# Tuning a nanobody against a DUF1617 family protein

The target is a DUF1617 family protein, or possibly one domain of it. Its binding site is a mostly helical surface of mixed polar and hydrophobic residues, together with a neighbouring loop.

Target sequence: MKKQLKNSEMVVMVQNLRPLLQLRNKIGYIAARNFRMLSTALTEYEAFKHDLINKYGEPDKDESGNETGTISIKVGSPNFKAFCDELAPFNEMEHEVELMTAKYEDTIGCLSGEEILLLDWMLED

Starting nanobody: QLQLVESGGGLVQAGGSMRLSCAASRNIIGMIVGWHRQAPGKQRELVAKIVGSRTYYADSVKGRFTISRDNTKNTVYLQMNSLKVEDTAVYYCAAYEFGSVEIYWGQGTQVTVSS

All structures and binding effects described here are computed, and none has been measured. Residues are numbered sequentially along each chain, without an antibody numbering scheme, and CDR1 to CDR3 are the nanobody's variable loops. Each trial modifies the reference, meaning the best design so far, and is compared with it.

1. What happens with G30→R in the binder's CDR1 and I103→T in its CDR3? Predicted affinity falls steeply. G30 only grazes target R18 and F35, whereas I103 rests against target H50, I53 and N54 and forms a backbone hydrogen bond with I71. Threonine offers that patch less hydrophobic surface, but the variant cannot be placed reliably on the target, and either substitution could be responsible.

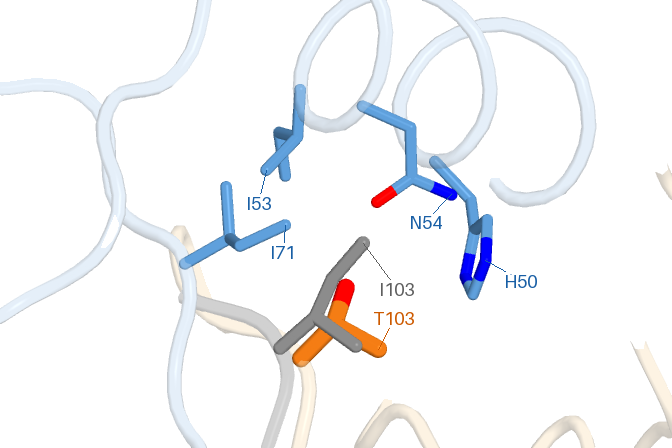
I103→T beside target H50, I53, N54 and I71, with the old side chain in gray, the new one in orange and target residues in blue. Only one of the repeated predictions is pictured each time, with dashes for its possible hydrogen bonds; the text counts only contacts that most of the models share.

2. How does the binder fare with I29→A in CDR1 and F98→V in CDR3? By the model, it is far less likely to bind. I29 makes only glancing contact with target F35, while the F98 ring lies across target S39, L42, T43 and E46. Valine probably cannot cover that stretch of helix, although no dependable complex emerges and the two effects cannot be separated.

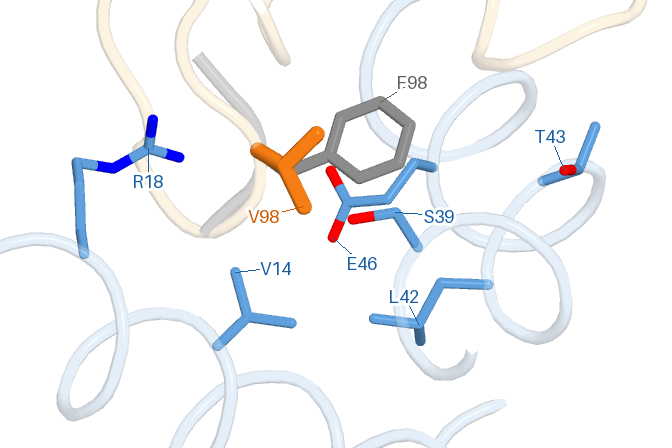
F98→V among target V14, R18, S39, L42, T43 and E46.

3. What about G30→N and I32→H, both in CDR1? The pair brings a large fall in predicted affinity. In the reference, binder I32 leans on target H50, and G30 sits at the fringe of the interface. Histidine may fit less well, or the loop may need glycine's flexibility, but the variant's position is too uncertain to tell.

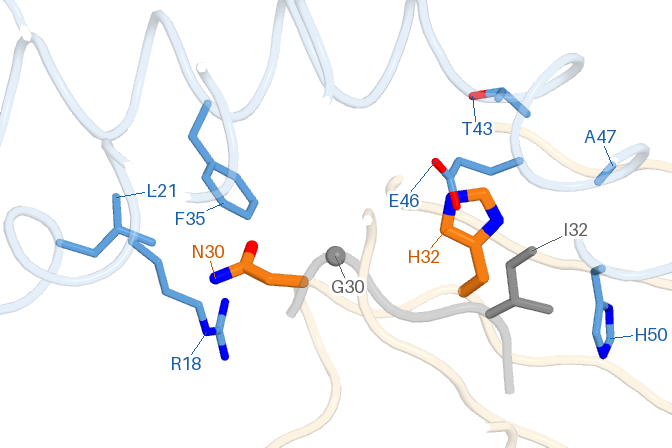
I32→H and G30→N, with target residues including R18, F35, A47 and H50.

4. What does V101→T do on its own in CDR3? Predicted affinity rises, and this variant becomes the reference. Valine only brushes target I53, I71, S72 and I73, while threonine makes a backbone-to-backbone hydrogen bond with I73. The new hydroxyl is not part of that bond, so threonine, similar in shape but more polar, may help by letting the main chain settle against the target.

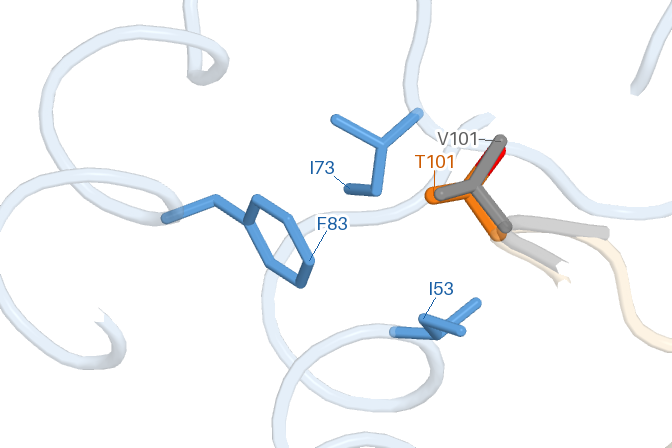
V101→T near target I53, I73 and F83.

5. With T101 in place, what comes of F98→V and I103→W in CDR3? The model makes binding much less likely and finds no convincing arrangement for the complex. The binder gives up the ring that covers target S39, L42, T43 and E46, and puts a bulky one where isoleucine meets H50, I53 and N54. A gap at the first patch and crowding at the second are both plausible.

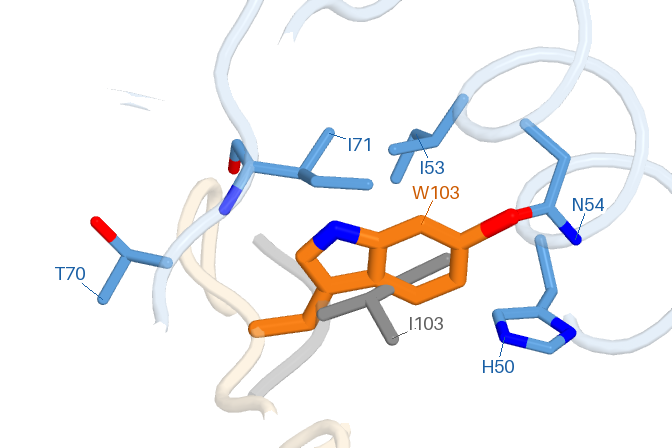
I103→W beside target H50, I53, N54, T70 and I71.

6. How do G99→D and Y104→I in CDR3 affect the design? Predicted affinity drops sharply. The backbone of binder G99 hydrogen-bonds to target Q15 and E46, while Y104 just skims target G69 and T70. Aspartate would bring bulk and a negative charge close to the acidic E46, a possible cause that cannot be checked without a trustworthy structure of the variant.

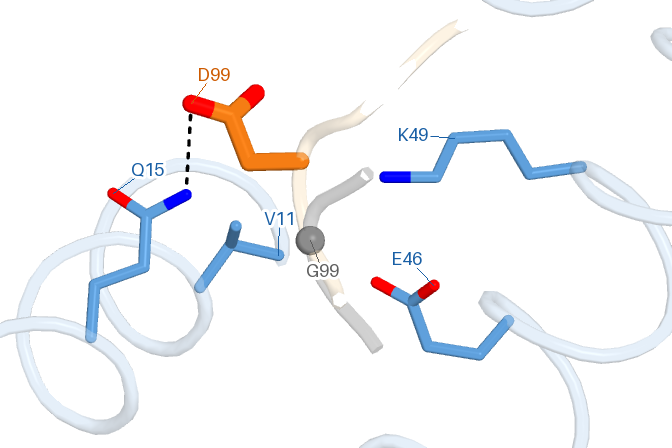
G99→D with target V11, Q15, E46 and K49.

7. What follows from N27→W in CDR1 together with I103→N? Binding becomes far less likely, by the model. In the reference, binder N27 hydrogen-bonds to target R18, and I103 supplies a hydrophobic partner for target I53. Tryptophan lacks asparagine's hydrogen-bond-accepting oxygen, and asparagine is a polar stand-in for isoleucine. Both contacts may suffer, though the new complex remains unresolved.

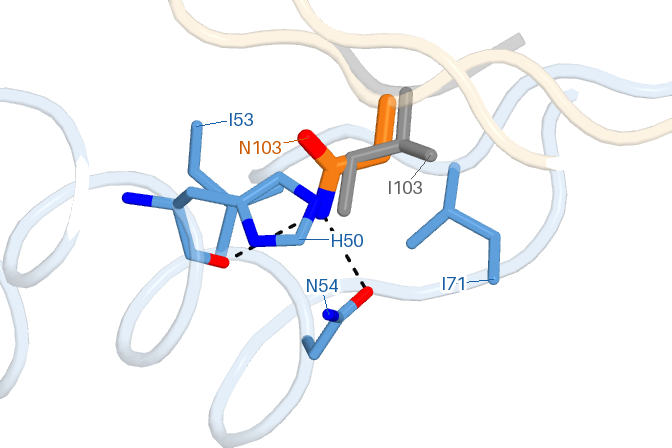
I103→N next to target H50, I53, N54 and I71.

8. What is the effect of V51→A in CDR2? Predicted affinity holds about steady, so the reference stays. Valine lightly touches target T43 and A47, and alanine reaches only T43. Nearby, binder I32 gains contact with target E46, and binder K49 gains hydrogen bonds to target H50 and the A47 backbone. These additions bring no clear net benefit.

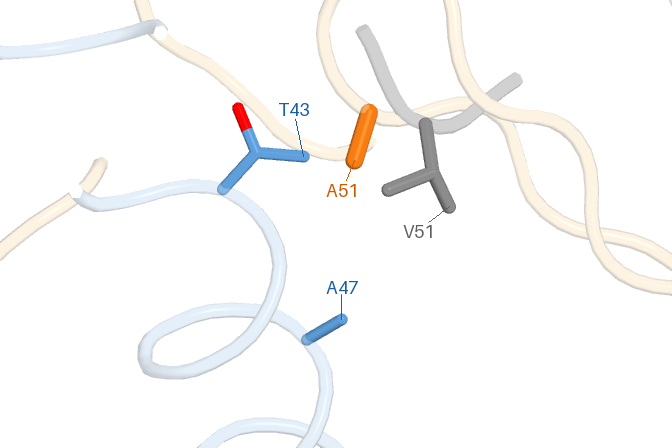
V51→A beside target T43 and A47.

9. And V51→L at the same position? Here predicted affinity falls a long way. Leucine still only grazes target T43, but the salt bridge between binder K49 and target D51 disappears. Since alanine is tolerated, a reasonable inference is that the longer side chain shifts CDR2 enough to separate that charge pair.

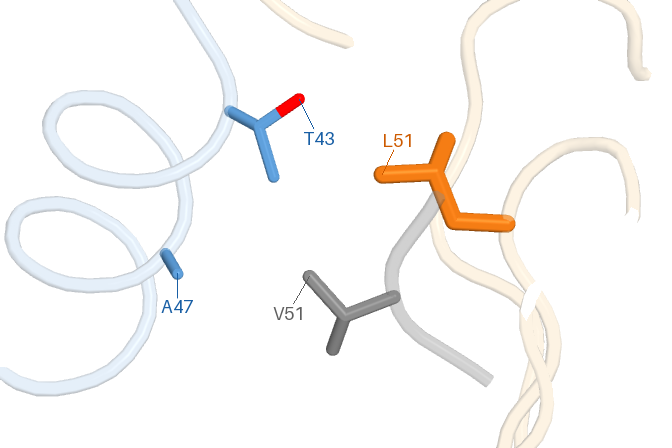
V51→L beside target T43 and A47.

10. How does the binder respond to F98→I with I103→T? It is much less likely to bind, by the model. Isoleucine at 98 contacts target V14 and E46, giving up the ring's contacts with S39, L42 and T43. Threonine at 103 keeps the backbone bond to target I71 but loses the packing against H50, I53 and N54. Binder T101 gains contact with target I73, which apparently cannot make up for thinner packing at two patches.

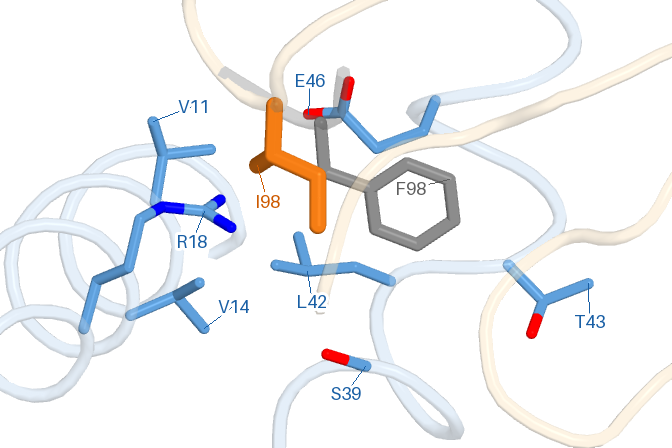
F98→I among target residues including V14, S39, L42, T43 and E46.

11. What do R26→I and I29→F do in CDR1? Together they lower predicted affinity greatly. Position 26 has no lasting target contact either way. F29 keeps the backbone hydrogen bond that I29 makes to target R18 in this reference, and adds packing against target F35. Other contacts shift, with some gains, but binder Y96 loses packing against target E46, I103 against N54, and I32 against A47. Neither substitution can be blamed alone.

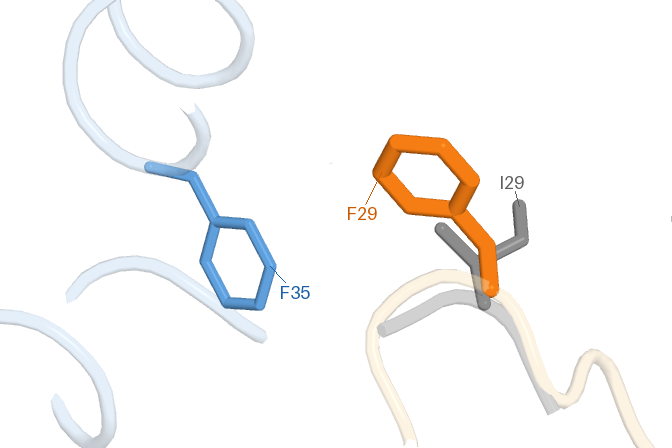
I29→F next to target F35.

12. Where does Y104→L leave the design? It is about as likely to bind as before, by the model, and the reference keeps its tyrosine. Both side chains merely skim target G69 and T70, while contacts gained and lost elsewhere seem to balance. This CDR3 position does not appear to need an aromatic ring.

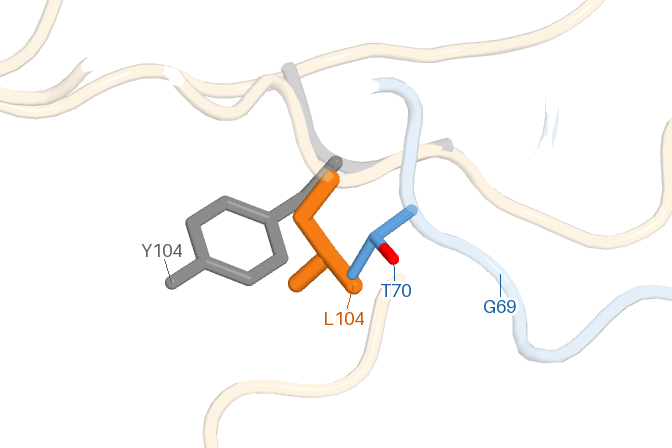
Y104→L near target G69 and T70.

13. What if CDR3 takes Y96→W and F98→L? Predicted affinity falls heavily. Binder Y96 hydrogen-bonds to target E46 and lies against E46, H50 and I53. Tryptophan is larger and has no hydroxyl, while leucine at 98 lacks the flat face that phenylalanine presents to the helix. Either could spoil the fit, but the model offers no reliable placement to inspect.

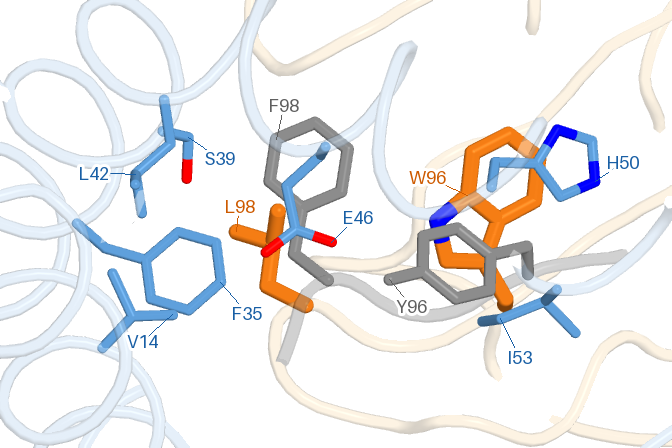
F98→L and Y96→W, with target residues including S39, L42, E46, H50 and I53.

14. How does I103→W behave alone? The model rates binding far less likely and cannot settle on a bound structure. This isolates a substitution from trial 5 and shows that it is enough to do the damage. Tryptophan is hydrophobic too, so the likely problem is shape: the space by target H50, I53 and N54 may be too tight for it while the backbone pairs with I71.

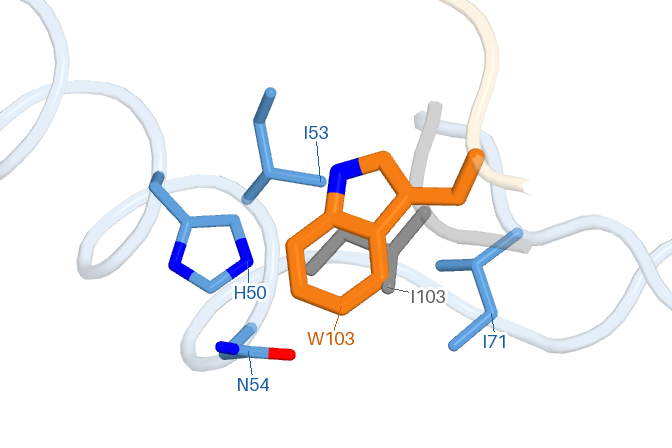
I103→W with target H50, I53, N54 and I71.

15. What results when G99→V accompanies I103→W? Predicted affinity again ends up far below the reference, with no credible complex. A branched side chain could crowd the spot where the binder's glycine backbone bonds to target Q15 and E46. However, I103→W causes a large fall by itself, so this trial says little about valine.

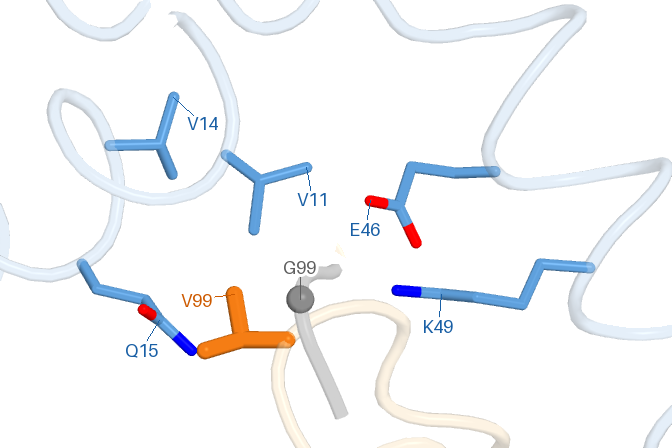
G99→V laid onto the earlier design's pose, near target V11, V14, Q15, E46 and K49.

16. What about I29→F paired with S53→D in CDR2? Predicted affinity rises, and both substitutions join T101 in the reference. Binder F29 again keeps the backbone bond to target R18 and adds an aromatic contact with F35. Binder position 53 has no persistent target contact before or after. The ring contact is a tempting explanation, but it also forms in trial 11, so the accompanying substitutions seem to matter in ways the contacts do not explain.

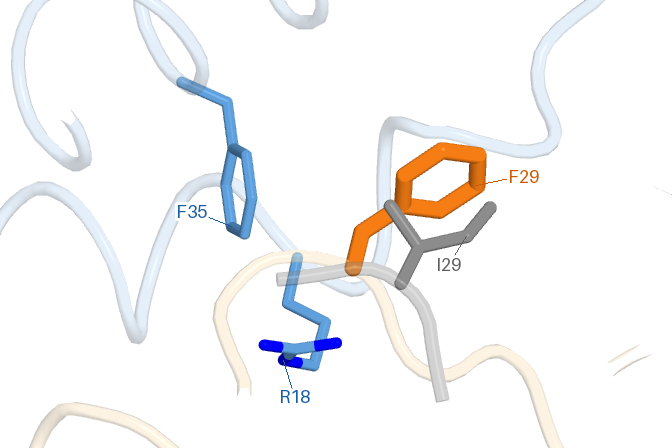
I29→F with target R18 and F35.

17. How do F98→Y and G99→S play out in CDR3? By the model, binding is far less likely. Tyrosine keeps contact with target S39 and E46, trades T43 for L42, and bonds to R18 through its backbone. Serine retains glycine's hydrogen bonds and adds one to the target V11 backbone. Meanwhile, binder F29 loses its bond to target R18. The added bulk may nudge the loops out of place, though the contacts do not clearly account for so large a fall.

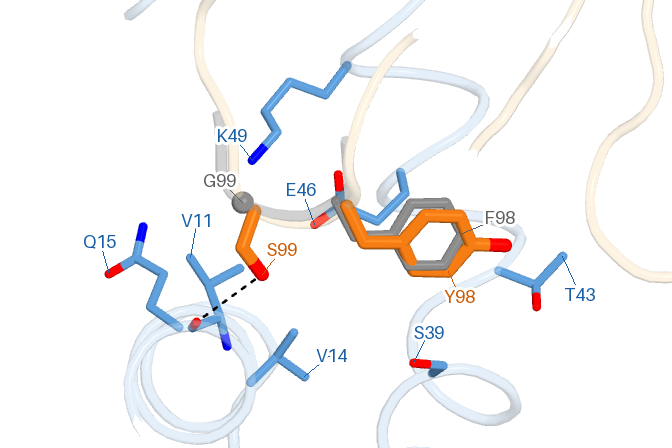
F98→Y and G99→S among target residues including V11, Q15, S39, T43 and E46.

18. What happens with S100→G and E102→K in CDR3? Predicted affinity rises, and the reference takes both. Lysine removes a negative charge close to target D60 and still rests on T70, though no longer on S72. Glycine gives up serine's backbone bond to target K49, which now bonds to binder Y96, and binder T101 loses its bond to target I73. Relief of charge repulsion is a plausible reason for the gain, but neither substitution is tested alone.

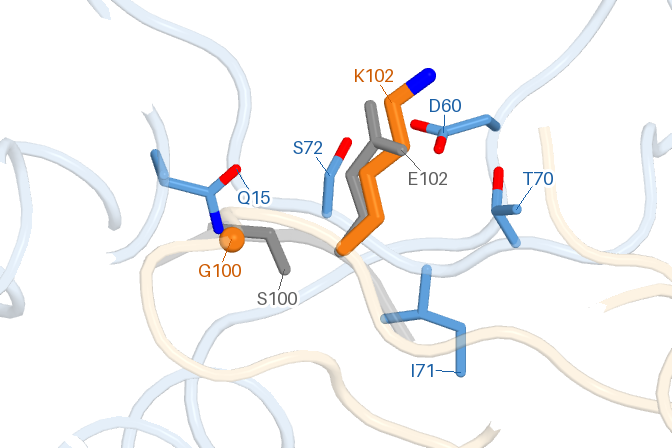
E102→K and S100→G near target Q15, D60, T70, I71 and S72.

The best design overall comes from trial 18 and carries I29→F, S53→D, S100→G, V101→T and E102→K. Its predicted affinity is far above that of the starting nanobody, and its interface is modelled with confidence.

Final nanobody: QLQLVESGGGLVQAGGSMRLSCAASRNIFGMIVGWHRQAPGKQRELVAKIVGDRTYYADSVKGRFTISRDNTKNTVYLQMNSLKVEDTAVYYCAAYEFGGTKIYWGQGTQVTVSS

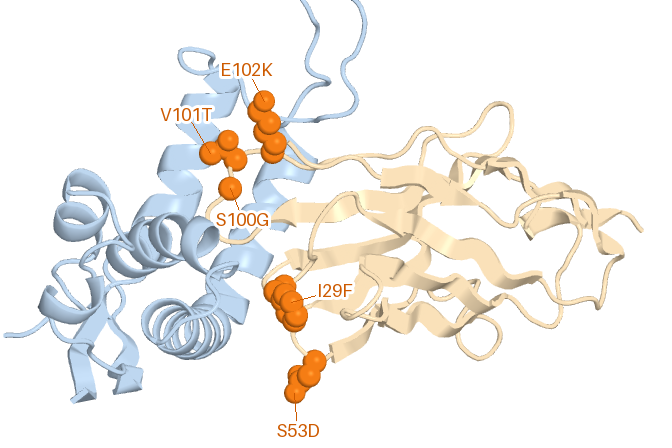
The whole final complex, with the target in pale blue, the binder in pale orange and the side chains that differ from the start as orange spheres.

The predictions favor a binder whose CDR3 carries most of the interface. They prefer phenylalanine at 98 across target S39, L42, T43 and E46, and isoleucine at 103 against target H50, I53 and N54. Tyrosine at 96 and glycine at 99 supply hydrogen bonds to target E46. The evidence is most direct for 103, since 96, 98 and 99 change only in pairs. Around this core, the backbones of binder I103 and W105 pair with the target loop, binder I32 rests on target A47 and H50, and binder E97 and K49 form salt bridges with target R18 and D51, respectively.

At the edges, the predictions favor threonine at binder position 101, glycine at 100 together with lysine at 102, and phenylalanine at 29 together with aspartate at 53. Alanine at 51 and leucine at 104 are tolerated. They argue against tryptophan at 103 and leucine at 51 and, on paired evidence, against small polar residues at 103, aliphatic replacements for F98 and any side chain at 99.